Shaping a nanobody against CheD

A tryptophan offers its broad ring from a surface loop of the bacterial protein CheD, a probable chemoreceptor glutamine deamidase. That loop, with nearby helices and strands, forms the site for a 125-residue nanobody.

The target sequence: MKVYLHPGQFRVSSEPAAVTTILGSCVAVCLWDPLLKVGGINHYLLPHWAGGVAASFRYGNVAVQCLIESLLSLGCVKERLVAKLFGGACVIEAFKEGENHLGMKNVGVARRLLEEAGIGIIGEDVGGRYGRKLIFQTDDGVVWVKSL

The starting nanobody: EVQLLESGGGEVQPGGSLRLSCAASGFTISNALLSWYRQAPGKQREWVSTIFSKSEGYYAESVKGRFTISRDNAKNTLYLQMSSLRAEDTAVYYCAKPRPPVGTVIVDLESFLYWGQGTLVTVKP

The predicted pose of the binder on its target:
Amino acid sequence: MKVYLHPGQFRVSSEPAAVTTILGSCVAVCLWDPLLKVGGINHYLLPHWAGGVAASFRYGNVAVQCLIESLLSLGCVKERLVAKLFGGACVIEAFKEGENHLGMKNVGVARRLLEEAGIGIIGEDVGGRYGRKLIFQTDDGVVWVKSL
Amino acid sequence: EVQLLESGGGEVQPGGSLRLSCAASGFTISNALLSWYRQAPGKQREWVSTIFSKSEGYYAESVKGRFTISRDNAKNTLYLQMSSLRAEDTAVYYCAKPRPPVGTVIVDLESFLYWGQGTLVTVKP
Repeated sequence: MKVYLHPGQFRVSSEPAAVTTILGSCVAVCLWDPLLKVGGINHYLLPHWAGGVAASFRYGNVAVQCLIESLLSLGCVKERLVAKLFGGACVIEAFKEGENHLGMKNVGVARRLLEEAGIGIIGEDVGGRYGRKLIFQTDDGVVWVKSL
Repeated sequence: EVQLLESGGGEVQPGGSLRLSCAASGFTISNALLSWYRQAPGKQREWVSTIFSKSEGYYAESVKGRFTISRDNAKNTLYLQMSSLRAEDTAVYYCAKPRPPVGTVIVDLESFLYWGQGTLVTVKP
């Protein structure tokens, strides 16, 4: 099954799916249970929700927490989950000074939350100047990445 | 089957305290993002507080400093400790948990929550 993932969405799947998304400063976290062959992916835009507005999957702390919870509800085991991380580019010239731009803030949230959950990052393609198109295959955990 | 059962509501005087409980079944709360919401008569349901799996708590501005969200993983129970209660805190209080979105693309968390039945808190004028 083929699925396009828009910003602020996520998907988990017990059936094989190929999930496509396009990233600028946004980050996608791909999680996969290699025993169950079950995976999920998000696409978040902003690093941190702290109240004041409705919680949503546009925020990294909400999106990553809920992605993990959703995979556990499918029977995945947290200790088996592995992660791949993509995005966090600085495509806007005004923010290229300094390395703490929005894209890298989004990457930092994923790294912190995955570490706190004990989930190993086994691959990543983050930062830089150019957007990315990726396709995540939820059954085998493979991610195809193209620089844009 | 996920179930959420709130308790601990009642009548209090202004300045009083209550502790609300939400007994959870059908899932393990230690891995969950959990929230409290409230609905006053004639008003829309509003967010009160959220706790993440690492026990980071977040609060609506109207309750910050007066309410504390917590959980007891051994009892599989979420709590809301309310202090310095005011008349505007009168509402039915609900606990909530994200539903698992298998095969679904989720945009907005609030549209995909399990809800409890609620417990009434009345703060007398």

Every structure and binding outcome here comes from computational prediction rather than measurement. Numbering runs sequentially along each chain and follows no antibody scheme.

At the start, binder W47, T50 and F52 gather around the tryptophan, target W49. The first binding loop, CDR1, lies along the target helix bearing Q65 and E69. CDR2 spans that helix and the tryptophan's loop, while CDR3 reaches target F57 and the strand around F10. Each candidate changes the best nanobody so far, called the parent, and its changes carry forward only if it improves on that parent.

Problem: Is complex formation favoured or disfavoured by F52V with G103M?

Solution: Strongly disfavoured, in the prediction. In the parent, binder F52 lies against target W49, N61, V62 and Q65, and the backbone of binder G103 hydrogen-bonds to target R11 and V12. The candidate cannot be placed reliably. Losing the ring or the flexible glycine could be responsible.

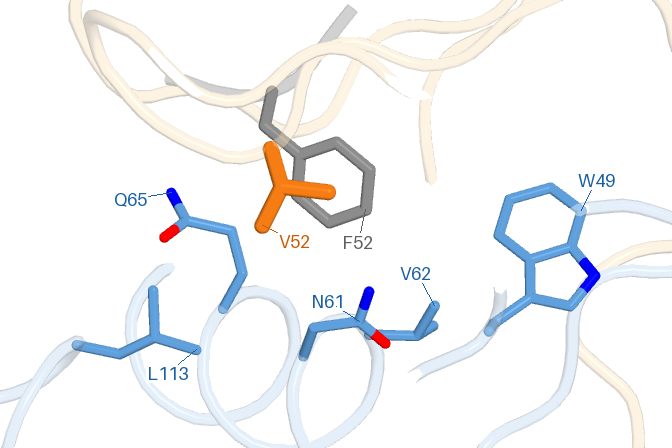
F52V, with the old side chain in grey, the new in orange, and target W49, N61, V62 and Q65 in blue. Throughout, dashed lines are the polar contacts of just the one model drawn; only those that persist from model to model count as bonds in the text.

Problem: Would one anticipate weaker binding from F52L?

Solution: No, comparable binding is predicted, and the parent stays. Leucine only grazes target N61 and Q65, and CDR1 loses some helix contacts. Binder W47 gains contact with target G52, V53 and A54, which may compensate.

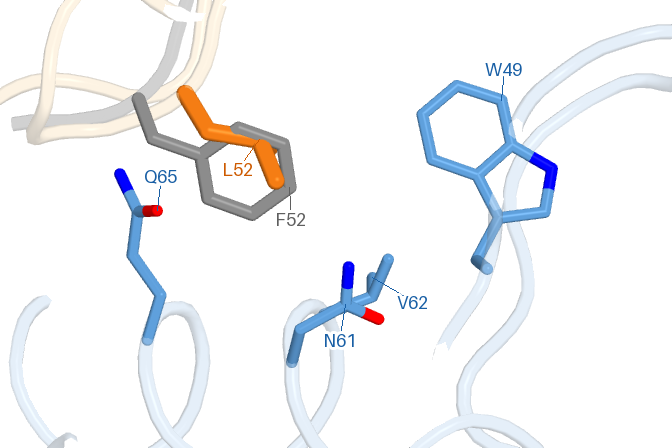
F52L beside target W49, N61, V62 and Q65.

Problem: Would a candidate with T50I and Y58L bind less well than the parent?

Solution: Yes, it is predicted to bind less well. Binder I50 meets target W49 as threonine does. Binder L58 touches target W49 and A50 but gives up tyrosine's packing and hydrogen bond with target H48. That loss is a plausible cause, though neither change is tested alone.

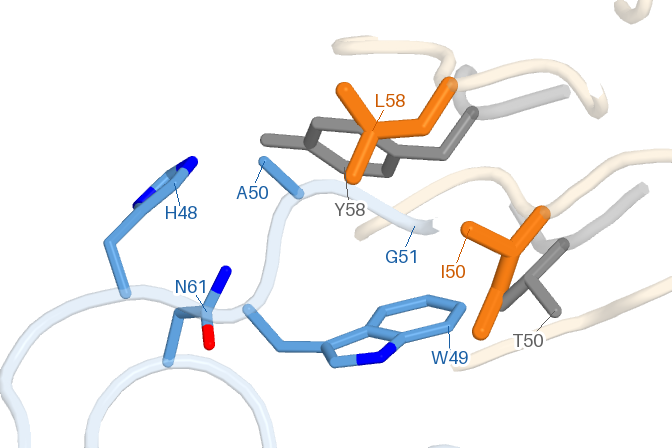
T50I and Y58L near target H48, W49 and A50.

Problem: Do A32S and K54N together favour or disfavour the complex?

Solution: They are predicted to favour it greatly, and this candidate becomes the parent. Where alanine only brushes the helix, binder S32 hydrogen-bonds to target E69. Binder N54 hydrogen-bonds to target E116, replacing lysine's bond to that residue's backbone. A salt bridge also appears between binder K97 and target E69. Better polar pairing probably helps, but the credit belongs to the changes jointly.

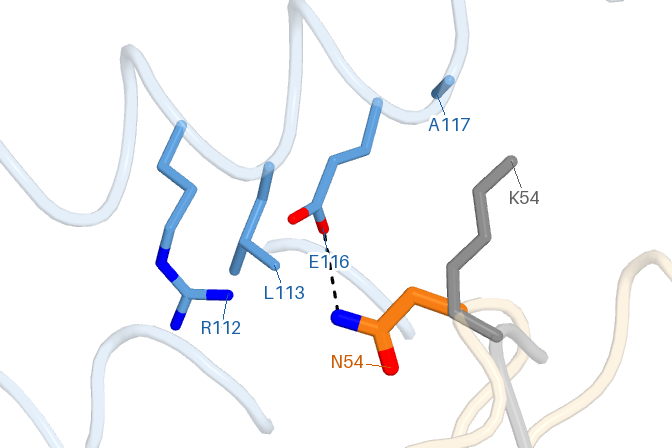
K54N near target R112, L113 and E116.

Problem: Would one expect L109W to weaken binding?

Solution: Yes, weaker binding is expected. In CDR3, leucine rests against target A55 and F57 and shares a backbone hydrogen bond with A55. Tryptophan extends the contact to target V62 and C66 but loses that bond, suggesting that its bulk displaces the loop.

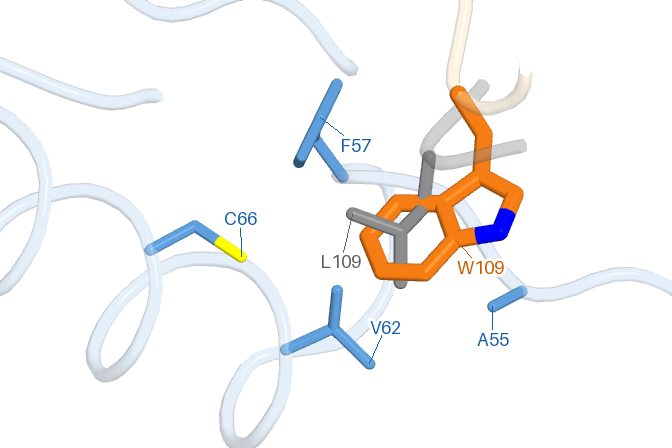
L109W among target A55, F57, V62 and C66.

Problem: Would the nanobody bind less well with L33T and F52Q?

Solution: Yes, far less well by prediction, with no dependable bound arrangement. The parent's L33 and F52 both touch target Q65, and F52 also meets target W49 and V62. Making both polar may dismantle a shared hydrophobic patch.

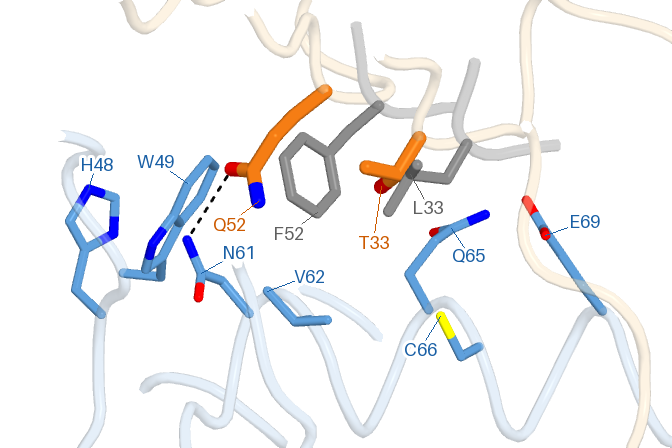
L33T and F52Q with target W49, V62, Q65 and E69.

Problem: Is complex formation favoured or disfavoured by S32T?

Solution: Disfavoured, as modelled. Threonine keeps the hydrogen bond to target E69 and presses against that residue, but the neighbouring binder L33 loses its backbone bond to it. The extra methyl group seems to crowd this part of CDR1.

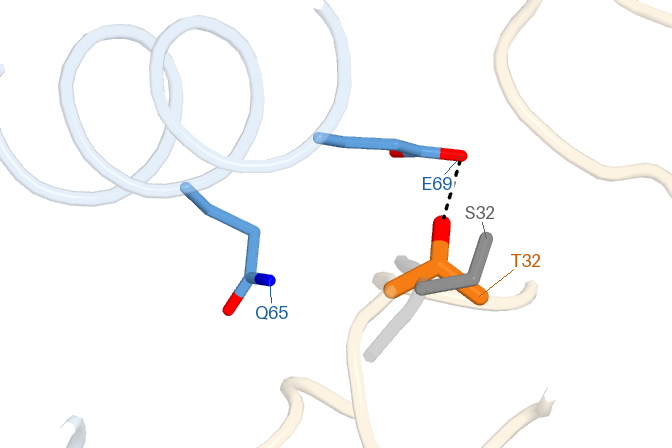
S32T beside target Q65 and E69.

Problem: Would one anticipate weaker binding with L33K?

Solution: Yes, much weaker binding is predicted. Binder L33 lies against target Q65 while its backbone bonds to target E69. Lysine might look like a partner for that glutamate, yet no trustworthy placement emerges. The position probably needs leucine's nonpolar shape more than a charge.

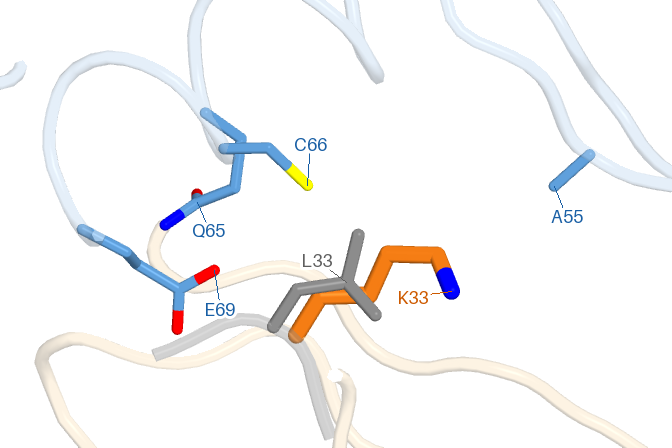
L33K near target Q65, C66 and E69.

Problem: Would the S32R candidate bind less well than the parent?

Solution: Yes, its computed binding is far poorer. Arginine forms a salt bridge with target E69, but binder N31 loses its hold on target Q65, L72 and K78. Making room for the long side chain apparently costs more than the bridge returns.

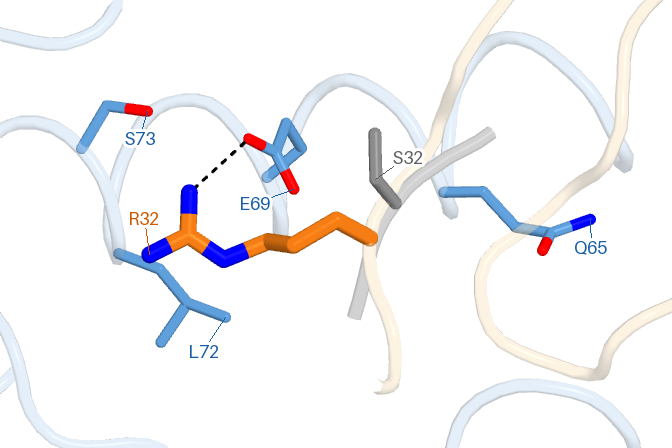
S32R alongside target Q65, E69, L72 and S73.

Problem: Does P100H favour or disfavour the complex?

Solution: Neither; predicted binding is about the same, so proline stays. In CDR3, histidine keeps the contact with target S73 and adds hydrogen bonds to target E69 and S70. Other contacts shift, and binder L109 loses its backbone bond to target A55, so gains and losses may cancel.

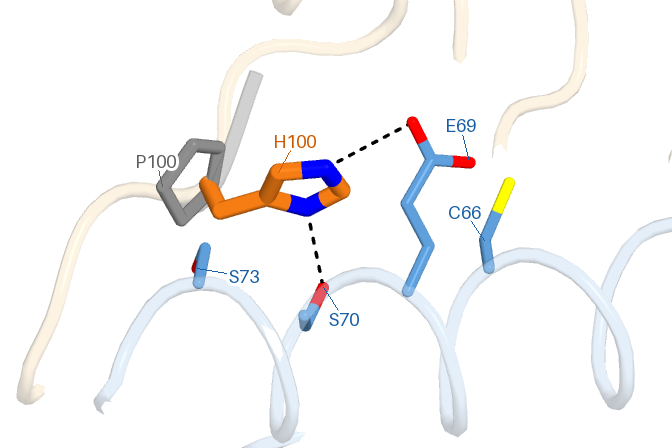
P100H near target E69, S70 and S73.

Problem: Would one expect Y58H to weaken binding?

Solution: Yes, weaker binding is expected. This CDR2 tyrosine spans target H48, W49 and A50 and hydrogen-bonds to H48, whereas histidine reaches only A50. Like leucine earlier, it seems too short to do tyrosine's job.

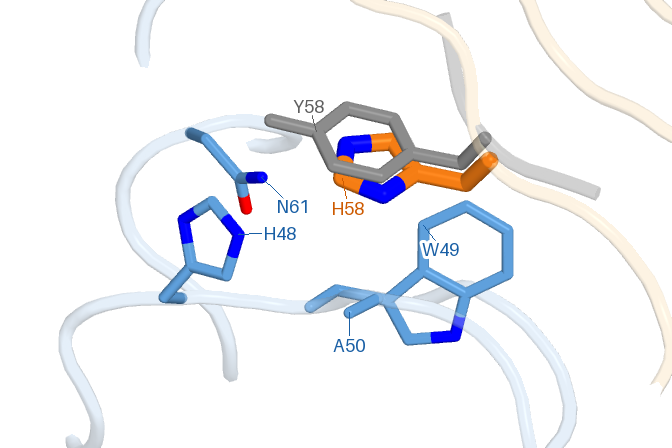
Y58H beside target H48, W49 and A50.

Problem: Would the V107G candidate bind less well than the parent?

Solution: No, it is predicted to bind better, and it becomes the parent, keeping A32S and K54N. Valine only skims target F57, and glycine is similarly distant from target S56 and F57. Elsewhere, binder F112 settles against target F57 while binder P101 leaves target F10. The benefit looks indirect, perhaps because glycine lets CDR3 relax.

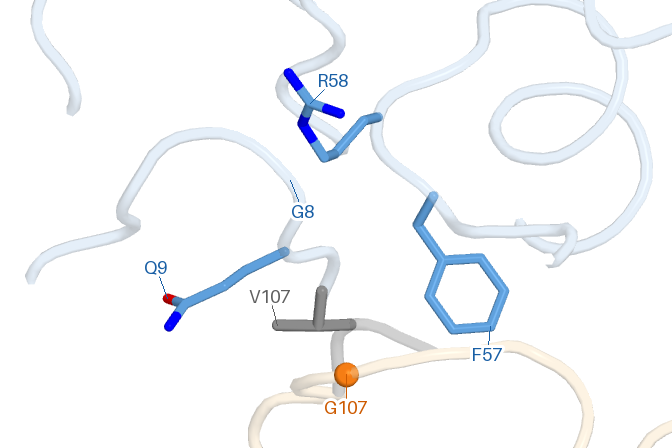
V107G near target G8, Q9, F57 and R58.

Problem: Is complex formation favoured or disfavoured by T104I?

Solution: Disfavoured, according to the prediction. This CDR3 threonine touches target Q9 and hydrogen-bonds to target R11. Isoleucine contacts target V3, Q9 and R11 but has no hydroxyl, and the added packing apparently cannot replace the bond.

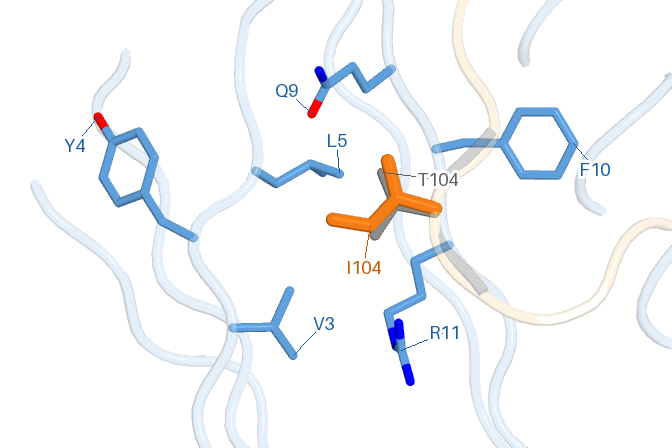
T104I beside target V3, Q9 and R11.

Problem: Would one anticipate weaker binding from V105L with D108L?

Solution: Yes, weaker binding is predicted. Binder V105 nestles against target F10 and F57 and pairs backbones with F10, while its replacement shifts to target Q9. Binder L108 meets target A54, where aspartate makes little contact. The lost backbone pairing may matter, but so may the lost charge.

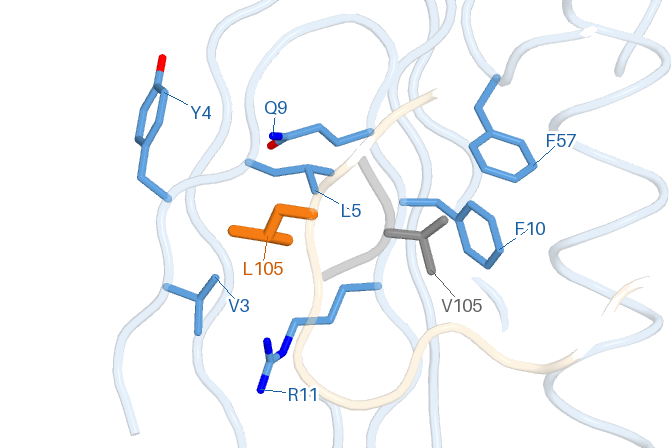
V105L with target Q9, F10 and F57.

Problem: Would the N54E candidate bind less well than the parent?

Solution: Yes, less well in the model. Asparagine's hydrogen bond to target E116 gives way to negative charges sitting close together. Their repulsion may also explain why binder N31, L33 and S53 lose contacts with target Q65.

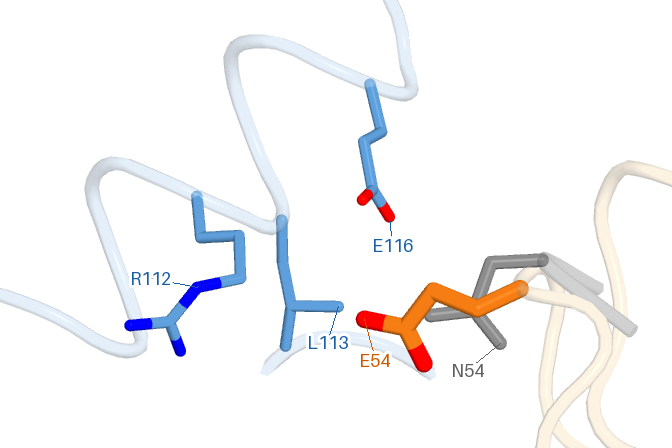
N54E near target R112, L113 and E116.

Problem: Do N54K and Y58N together favour or disfavour the complex?

Solution: They are predicted to disfavour it heavily. Binder K54 touches target E116 without a hydrogen bond, despite their opposite charges. Binder N58 bonds to the backbone of target W49 but loses target H48, and contacts with target Q65 fall away. Either change, or both, could be to blame.

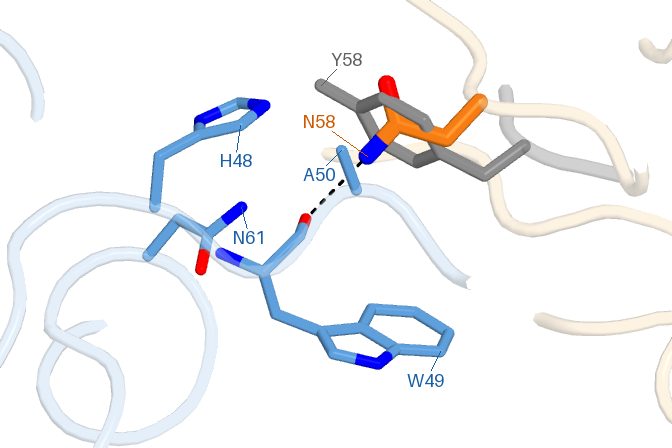
Y58N beside target H48, W49 and A50.

Problem: Would one expect L33H to weaken binding?

Solution: Yes, far weaker binding is expected. Histidine keeps leucine's contacts and adds a hydrogen bond to target E69. However, binder K97 loses its salt bridge to that glutamate, and binder P98 leaves target C66. A polar ring here seems to disturb its neighbours.

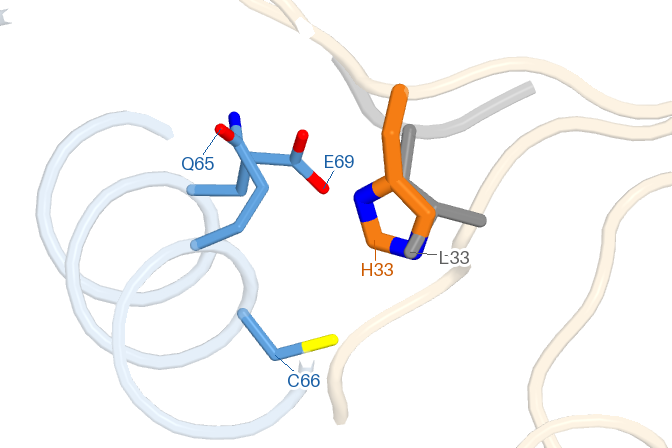
L33H with target Q65, C66 and E69.

Problem: Would the F112E candidate bind less well than the parent?

Solution: Yes, far less well by prediction. Binder F112 rests against target F57, while glutamate finds no lasting partner. Binder L33 and P98 also lose helix contacts, suggesting that the ring supports the surrounding loops as well.

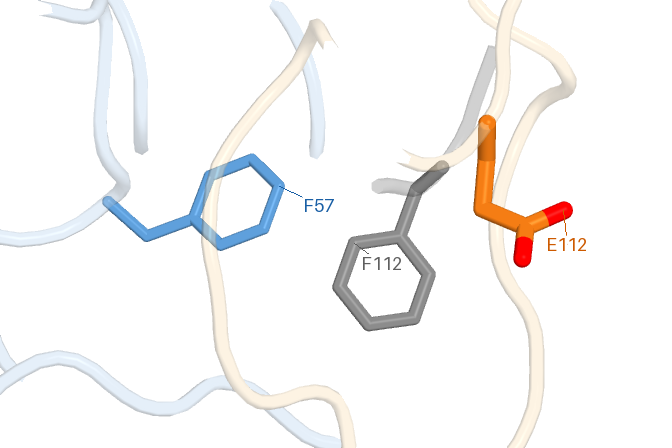
F112E near target F57.

The best design overall carries A32S, K54N and V107G. It has a confidently modelled interface and is predicted to bind far better than the starting nanobody.

Its sequence: EVQLLESGGGEVQPGGSLRLSCAASGFTISNSLLSWYRQAPGKQREWVSTIFSNSEGYYAESVKGRFTISRDNAKNTLYLQMSSLRAEDTAVYYCAKPRPPVGTVIGDLESFLYWGQGTLVTVKP

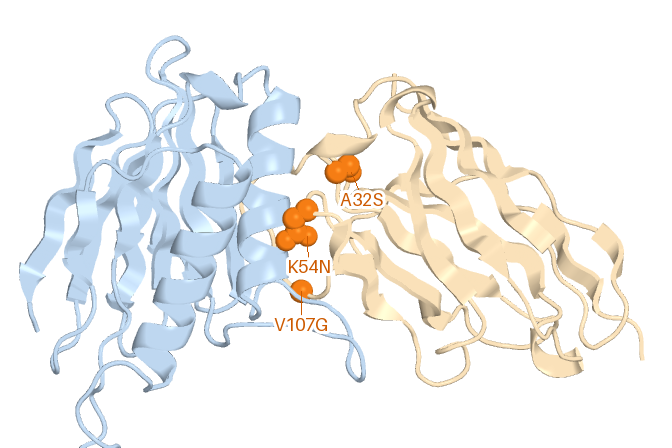
The final complex, with the target pale blue, the binder pale orange, and the changes A32S, K54N and V107G as orange spheres.

So what does CheD want from a binder? Along the target helix bearing Q65 and E69, the predictions favour a small hydrogen-bonding serine at binder position 32 and a nonpolar leucine at 33, with binder K97 supplying the salt bridge. Avoid extra bulk at 32 and polar or charged residues at 33, even when they promise a new bond.

Around target H48 and W49, they favour tyrosine at binder position 58 and a sizeable hydrophobic residue at 52, where phenylalanine and leucine fare similarly. Opposite target E116, the best design has a neutral asparagine at binder position 54, and a negative charge there is best avoided.

In the binder's CDR3, the predictions favour T104's hydroxyl facing the target strand, with the compact V105 kept beside it, and a flexible glycine at 107. Target F57 is best met by hydrophobic binder residues, L109 and F112, without enlarging the first or making the second acidic. Throughout, be wary of a new contact that comes at the expense of existing hydrogen bonds.